The starting design was an 85-residue helical minibinder set against an ABM domain-containing protein from Pseudomonadota. All structures and changes in binding described here are a computer model's predictions, not experimental observations.

Target sequence: MQKLSIIRFKPKPECFDEFVAGITAFNGSKHRIFHLMRSGDELHAIVIRNSEILTQDAADGVNWLDGQRHLLQEFDAINRHTIALSGDLIHSTIE

Starting binder: LSKEKLKRKLSKKEEEEARELFKKIVPFLQEKRKKGLYEEGAEIFKKIIKEIMEKFPNKKVLKKFYRLYERFQIFGVASESLWDQ

Co-folded model of the target and the binder:
Amino acid sequence: MQKLSIIRFKPKPECFDEFVAGITAFNGSKHRIFHLMRSGDELHAIVIRNSEILTQDAADGVNWLDGQRHLLQEFDAINRHTIALSGDLIHSTIE
Amino acid sequence: LSKEKLKRKLSKKEEEEARELFKKIVPFLQEKRKKGLYEEGAEIFKKIIKEIMEKFPNKKVLKKFYRLYERFQIFGVASESLWDQ
């Protein structure tokens, strides 16, 4: 089953390009569909996955994020540096 | 959420209680993921995070629950082994 996630980040303005470079380099080694969108002062990652992600791969992702938090602003005390929306992908048209 | 409260050292009993709560949450999140109820799982976890901040105001414990929440929110993954990572 394919899943689609939208992950919101709010990079510090002076760190926006550095964060984009970092997330691009990190995701470039993963086998999945990956898009980045700038929306005002936010960066949104749109990710489509073809299979269940392994626990270790999820651990590696959060470990990577821990190293990036100095480039980001917090949304609030509960969400901290990320707000995510995930769901089952029911249709996709990608050429 | 006060920095002074987050520096409180937990007793061994309190740490065991936090670990047991962590273990109980994992199968709940796995069930919500299996049913495609990602937003429901995330909303309930937000309530659990607030409860953890009140009962176990310790920086290391809160980090464990935040990492569980983030892995679930971003990757849809929940595992008991995350407590030891």
């Amino acid at each position: 089953m394919q899943k689609l996630s939208i992950i919101r980040f709010k990079p510090k303005p002076e760190c926006f390009d550095e964060f984009v470079a970092g997330i691009t380099a990190f995701n470039g080694s993963k086998h999945r569909i990956f898009h980045l969108m700038r929306s005002g002062d936010e960066l949104h990652a749109i990710v489509i996955r073809n299979s269940e992600i392994l626990t270790q791969d999820a651990a590696d992702g959060v470990n990577w994020l821990d190293g990036q938090r100095h480039l980001l602003q917090e949304f609030d005390a509960i969400n901290r540096h990320t707000i995510a929306l995930s769901g089952d992908l029911i249709h996709s048209t990608i050429e | 959420l006060s920095k002074e409260k987050l520096k409180r050292k937990l007793s061994k009993k309190e740490e065991e209680e936090a670990r047991e709560l962590f273990k109980k949450i994992v199968p709940f999140l796995q069930e919500k993921r299996k049913k495609g109820l990602y937003e429901e799982g995330a909303e309930i976890f937000k309530k659990i995070i607030k409860e953890i901040m009140e009962k176990f105001p310790n920086k290391k414990v809160l980090k464990k629950f935040y990492r569980l929440y983030e892995r679930f929110q971003i990757f849809g993954v929940a595992s008991e082994s995350l407590w030891d990572q």

Helix 4 of the binder supplied most of the contacts. Its R67 and E70 faced a charged patch formed by target D66, R69 and R80, while its Q73, I74 and F75 lay against the target's strands and an adjoining helix. Helix 3 ran from target K3 and D88 to the loop carrying target I78. Every substitution below was made in the binder and compared with the current lead, meaning the best design up to that point.

## Round 1: R67L

R67, on helix 4, rested against target V62, hydrogen-bonded to target N63 and formed a salt bridge with target D66. With leucine there, the modelled interface deteriorated, and the starting design remained the lead. The variant had no reliable predicted placement. Leucine can supply neither polar interaction, which probably explains the loss.

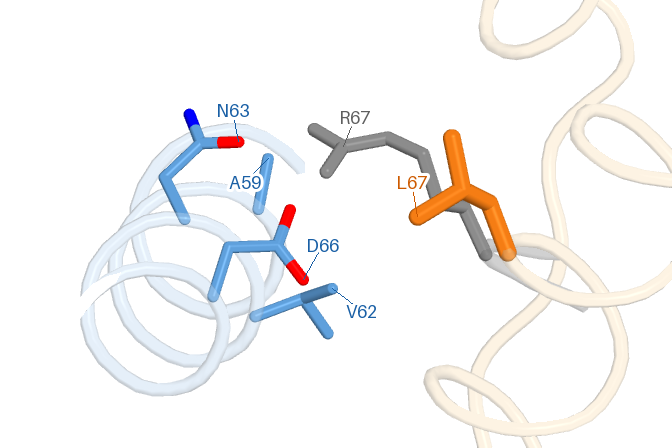
R67L beside target A59, V62, N63 and D66, with the old side chain gray, the new one orange and target residues blue. Dashes in these pictures mark polar contacts in a single prediction; the text goes by what most predictions agree on, which may be fewer bonds.

## Round 2: K46W

K46, on helix 3, lay against I78 in the target loop. Tryptophan made the modelled interface deteriorate and was dropped. The model could not settle on a bound arrangement, so one can only suspect that a broad, rigid ring fitted beside the loop less easily than flexible lysine.

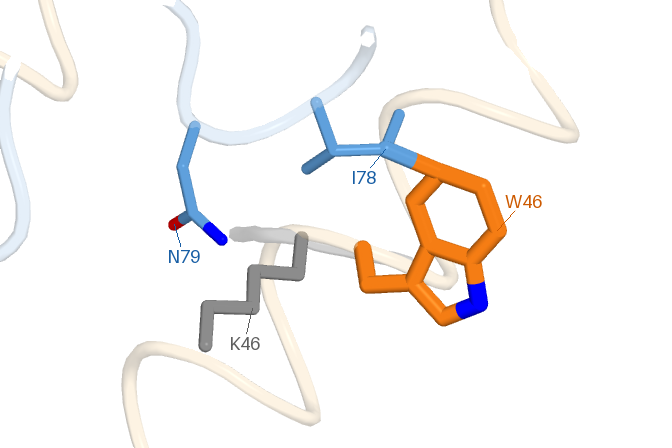
K46W next to target I78 and N79.

## Round 3: Y69L

Y69, on helix 4, made a hydrogen bond to N79 in the same target loop. When it became leucine, the modelled interface improved greatly, and this variant became the current lead.

L69 only grazed target I78, but binder K46 now hydrogen-bonded to target N79, while binder V77 lost its packing against target T55. Since leucine touched so little, the benefit may have come from removing the aromatic ring and letting the loop settle against helix 3.

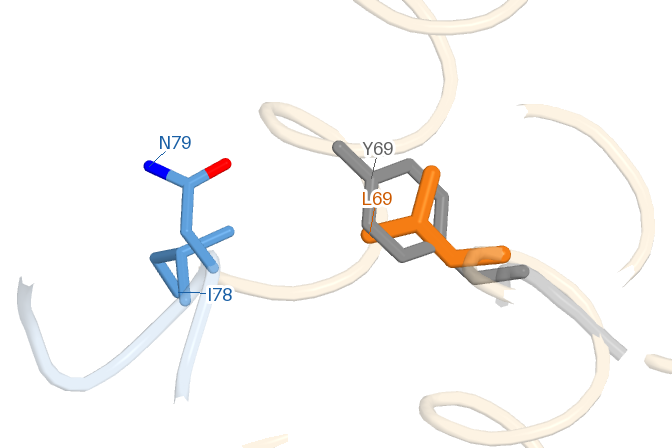
Y69L with target loop residues I78 and N79.

## Round 4: L69F and V77A

L69 had only its light contact with target I78, and V77, in the loop after helix 4, brushed target I53 and A58. The modelled interface deteriorated under the pair, so neither was kept.

F69 skimmed target I78 and N79, the new alanine skimmed target L54 and A58, and binder Y38 gained packing against target D88. An unfavorable ring at position 69 would agree with round 3, but the shortened valine could also be responsible.

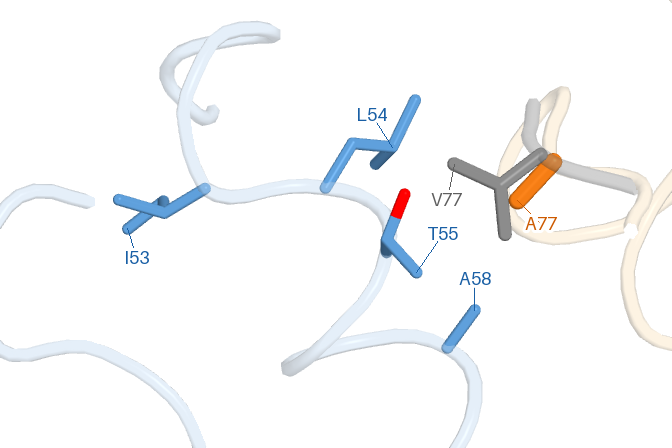
V77A among target I53, L54, T55 and A58.

## Round 5: Y38Q

Y38, on helix 3, covered target strand residues K3, S86 and G87 and hydrogen-bonded to target D88. Glutamine caused the modelled interface to deteriorate, and tyrosine stayed.

Q38 made just a hydrogen bond to target K3. Elsewhere, binder R33 lost its bond to the backbone of target S51, binder E70 its salt bridge to target R80, and binder I74 its contact with target T82. The flat ring probably helped seat the whole binder on the strands.

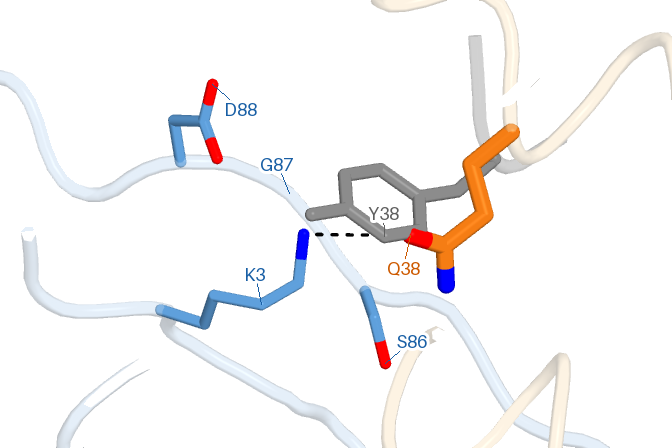
Y38Q against target K3, S86, G87 and D88.

## Round 6: K46T and F75T

K46 touched target I78 and bonded to target N79. F75, at the end of helix 4, nestled among target R49, A58, G61 and V62, with a backbone hydrogen bond to target K3. With threonine at both positions, the modelled interface deteriorated severely, and the lead was unchanged.

No dependable complex was predicted. Short, branched threonine likely lacked the reach of either residue, and it is also a poor helix former, but the damage cannot be divided between the two sites.

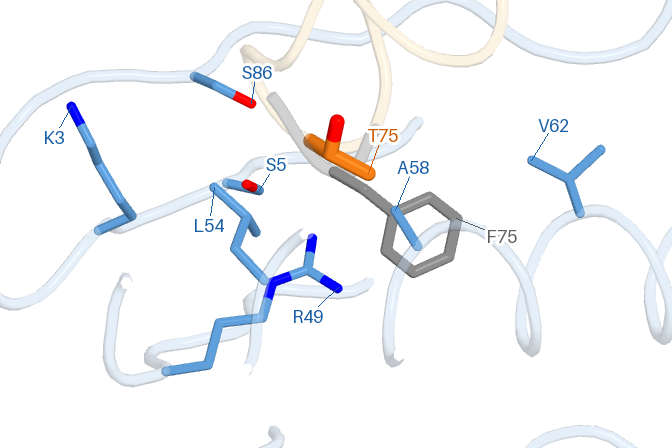
F75T with nearby target residues including K3, R49, A58 and V62.

## Round 7: G36K

G36, in the loop between helices 2 and 3, made only glancing contact with target D88. The modelled interface deteriorated sharply with lysine, so glycine was retained.

The variant could not be placed with confidence, leaving no contacts to explain the result. Glycine can adopt backbone angles that strain other residues, and this turn may depend on that freedom to position the neighboring helices.

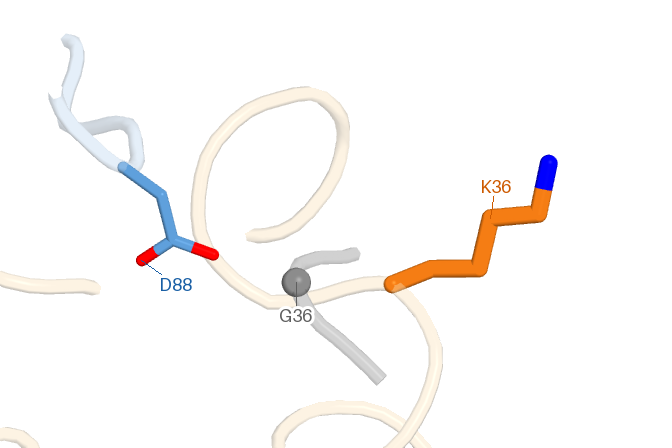
G36K near target D88, with the variant overlaid on the earlier design's pose.

## Round 8: Q73M

Q73, on helix 4, hydrogen-bonded to the backbone of target A84 and used its own backbone to bond to target S86. On the change to methionine, the modelled interface deteriorated, and the variant was set aside.

M73 kept the S86 bond and lay against target I83 and A84, but the bond to A84 was gone. Extra nonpolar contact apparently did not compensate for depriving the target backbone of a polar partner.

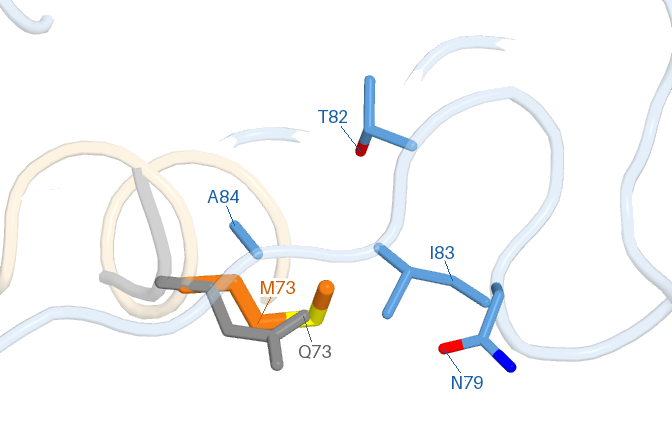
Q73M beside target N79, T82, I83 and A84.

## Round 9: Y66Q

Y66, on helix 4, bonded to the backbone of target A77 and leaned on target I78 and R80. Glutamine left the modelled interface essentially unchanged, and the lead kept tyrosine.

Q66 preserved the A77 bond and the R80 contact, suggesting that the ring was dispensable. Binder L1 gained contact with target A77, while the links from binder R33 to target S51 and binder E70 to target R80 disappeared without evident net cost.

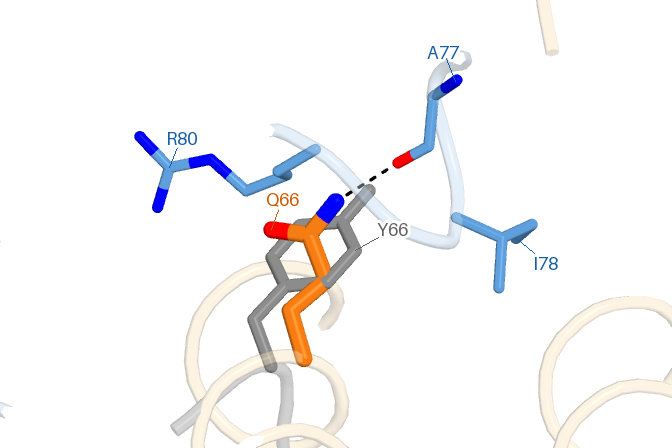
Y66Q with target A77, I78 and R80.

## Round 10: R71A

R71, on helix 4, lay across A59 and V62 of the target helix without forming a salt bridge. Cutting it back to alanine improved the modelled interface by a wide margin, so the current lead now carried Y69L and R71A.

A71 scarcely touched target A58 and V62. However, binder S79 and L82 now packed against target T55, and binder Y38 against target D88. A long, charged side chain over this nonpolar patch had plausibly been holding the surfaces apart.

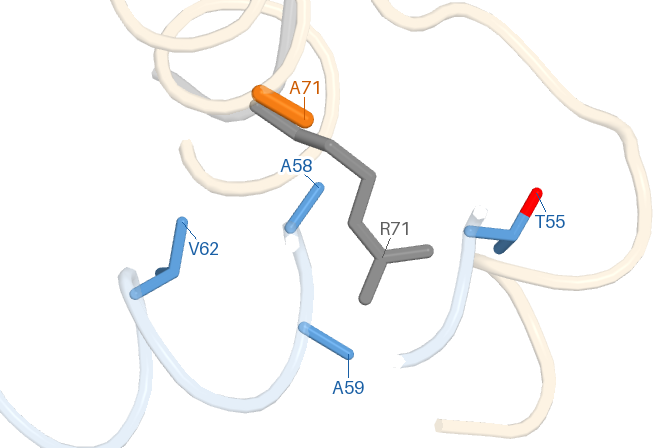
R71A facing target T55, A58, A59 and V62.

## Round 11: F75S and G76N

F75 now sat among target R49, I53, A58 and G61, and the adjacent loop residue G76 lightly touched target K3 and S86. Together these substitutions made the modelled interface deteriorate badly, and both were discarded.

S75 hardly reached target R49 and G61, although N76 hydrogen-bonded to target S86. Binder Y38 and V77 lost packing against target D88 and I53, respectively, and binder Q73 lost its bond to target A84. Vacating the ring's site is a likely cause, though replacing glycine may have contributed.

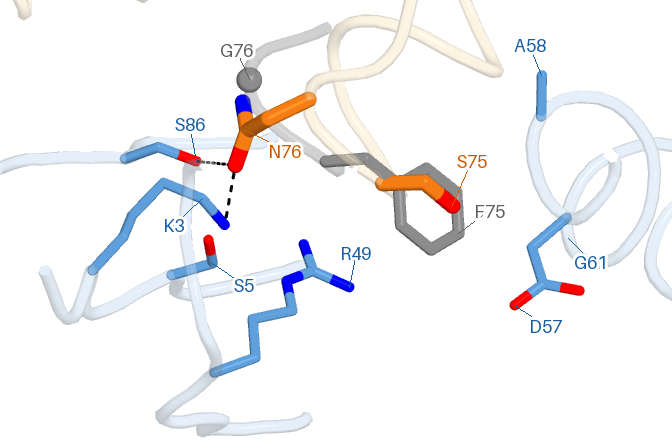
F75S and G76N amid target residues including K3, R49, G61 and S86.

## Round 12: I49L

Binder I49, on helix 3, was just within reach of target I78. The modelled interface was about the same with leucine, which was not carried forward. L49 packed more fully against I78, but that target residue already had several binder neighbors, so further contact may have added little.

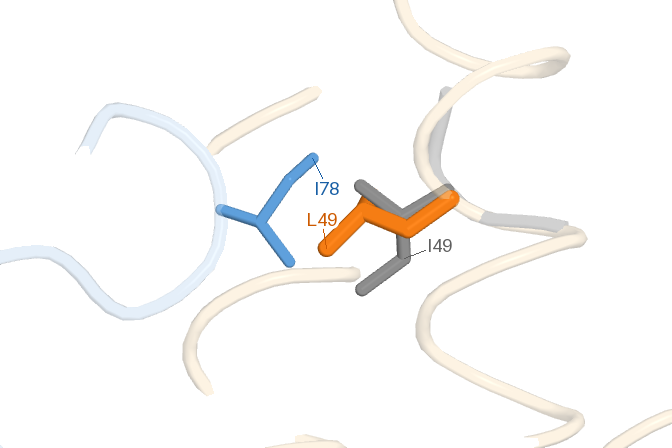
I49L next to target I78.

## Round 13: F75M

This time F75, still against target R49, I53, A58 and G61, was changed alone. The modelled interface deteriorated, and phenylalanine stayed.

M75 retained the contacts with target A58 and G61 but lost those with R49 and I53. Hydrophobicity alone therefore seemed insufficient, and a broad, rigid ring probably spanned this site better than a flexible chain.

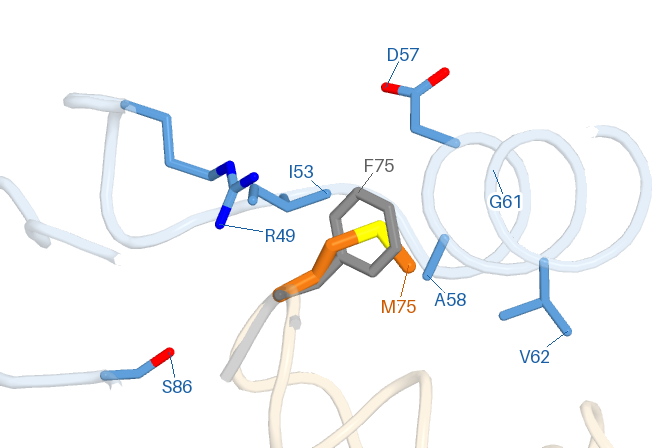
F75M surrounded by target residues including R49, I53, A58 and G61.

## Round 14: R33E and E39K

R33, on helix 2, made faint contact with target K3 and D88, as did E39, on helix 3, with target L85. Reversing both charges improved the modelled interface, and both substitutions joined the current lead.

E33 packed against target K3 and formed a salt bridge with it, K39 rested on target L85, and the backbone of binder G76 gained hydrogen bonds to target K3 and S86. Replacing a like charge near K3 with an opposite one is an appealing explanation, but neither substitution was tested alone.

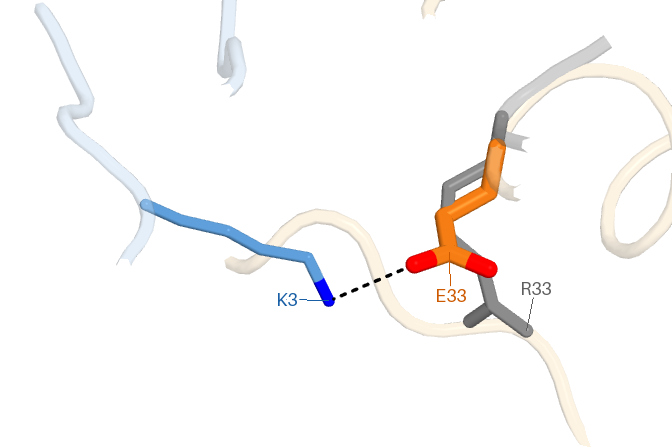
R33E beside target K3.

## Round 15: V77F

Binder V77 rested against I53 in a target loop. With phenylalanine, the modelled interface neither improved nor deteriorated appreciably, so valine remained.

F77 spread over target I53, L54, T55 and A58, and binder S81 gained a hydrogen bond to T55. Meanwhile, binder S79 lost contact with target T55 and binder Q85 lost its bond to target Q56. The gains and losses may have cancelled.

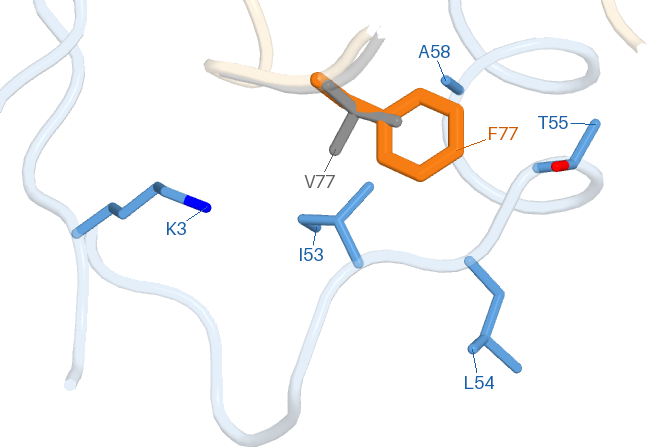
V77F with target K3, I53, L54, T55 and A58.

## Round 16: K50Q

K50, on helix 3, was another residue lying against target I78. The modelled interface held steady with glutamine, and the lead stayed as it was. Q50 made the same contact, which suggests that the side chain's carbon stem mattered more here than its charge.

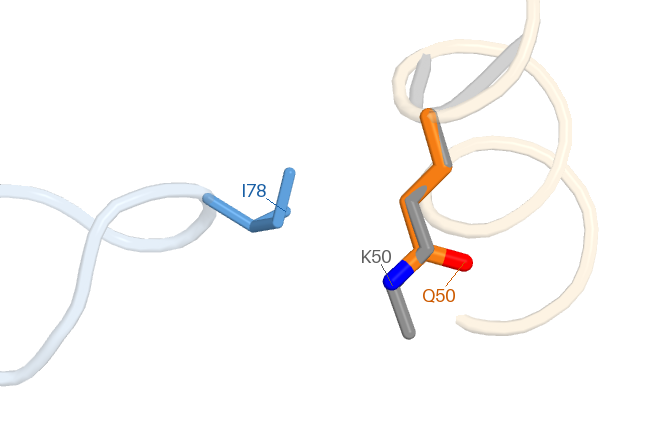
K50Q alongside target I78.

## Round 17: Q73E and F75Y

Q73 packed against target A84 and bonded to its backbone, while its own backbone bonded to target S86. F75 contacted target R49, I53, A58 and G61. The pair left the modelled interface much as before and was not adopted.

E73 kept the A84 packing and S86 bonding but lost the hydrogen bond to A84. Y75 preserved the ring's contacts and added target D57. Either both were tolerated or their effects offset each other, so the missing A84 bond may not fully explain round 8.

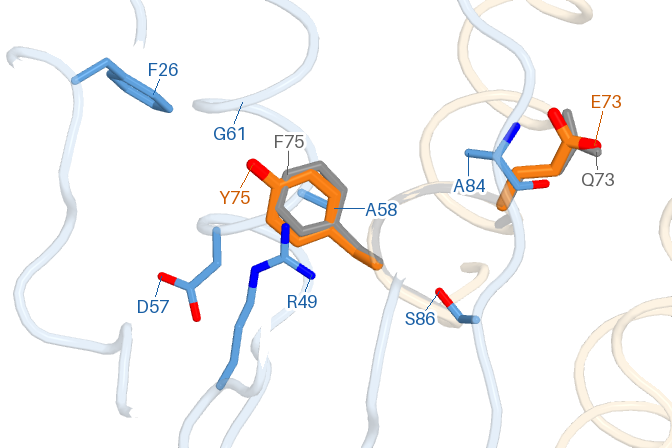
Q73E and F75Y near target residues including R49, D57, A58, A84 and S86.

## Round 18: I74K

I74, on helix 4, packed against target I7 and T82, and its backbone bonded to target S5 and S86. With lysine in its place, the modelled interface deteriorated, and isoleucine was kept.

K74 retained those backbone bonds, added one to target R49, and lay against target I7 and A84. Binder F75 gained a backbone bond to target S86, and binder E70 was no longer close to the like-charged target D66. These contacts do not explain the decline, though partly burying an unpaired charge beside I7 could.

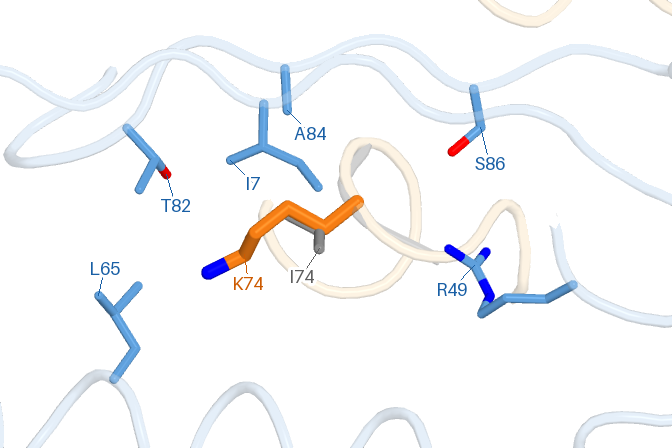
I74K among target I7, R49, L65, T82, A84 and S86.

## The best design and what the target favors

The best design was the round 14 variant, carrying R33E, E39K, Y69L and R71A. Its modelled interface was confidently predicted and greatly improved over the start.

Final binder: LSKEKLKRKLSKKEEEEARELFKKIVPFLQEKEKKGLYKEGAEIFKKIIKEIMEKFPNKKVLKKFYRLLEAFQIFGVASESLWDQ

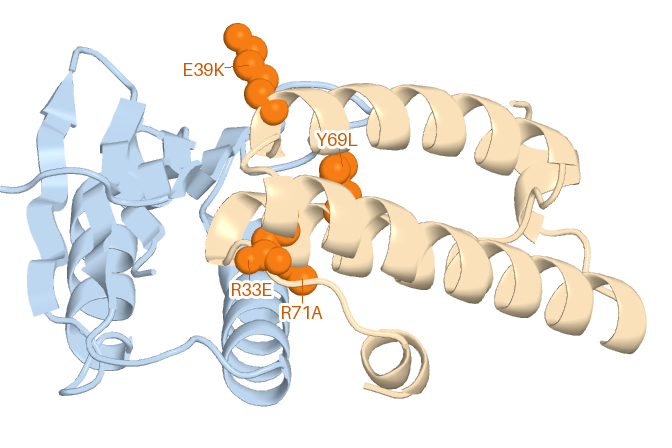
The final complex, with the target pale blue, the binder pale orange and side chains that differ from the start as orange spheres.

The predictions favored a binder core with a hydrophobic side chain at 74 against target I7 and an aromatic ring at 75 between target R49 and the helix bearing A58 and G61. Around that core, they favored tyrosine at 38 over the target strands, arginine at 67 opposite target D66, lysine at 46 beside the target's I78 loop, and a polar residue such as glutamine at 73. Glutamate at 33, facing target K3, and lysine at 39 were favored as a pair.

The largest predicted gains came from reducing bulk, with leucine at 69 and alanine at 71, while binder positions 49, 50, 66 and 77 each tolerated an alternative. The predictions argued against replacing glycine 36, putting tryptophan at 46, introducing lysine at 74, or removing the rings at 38 and 75.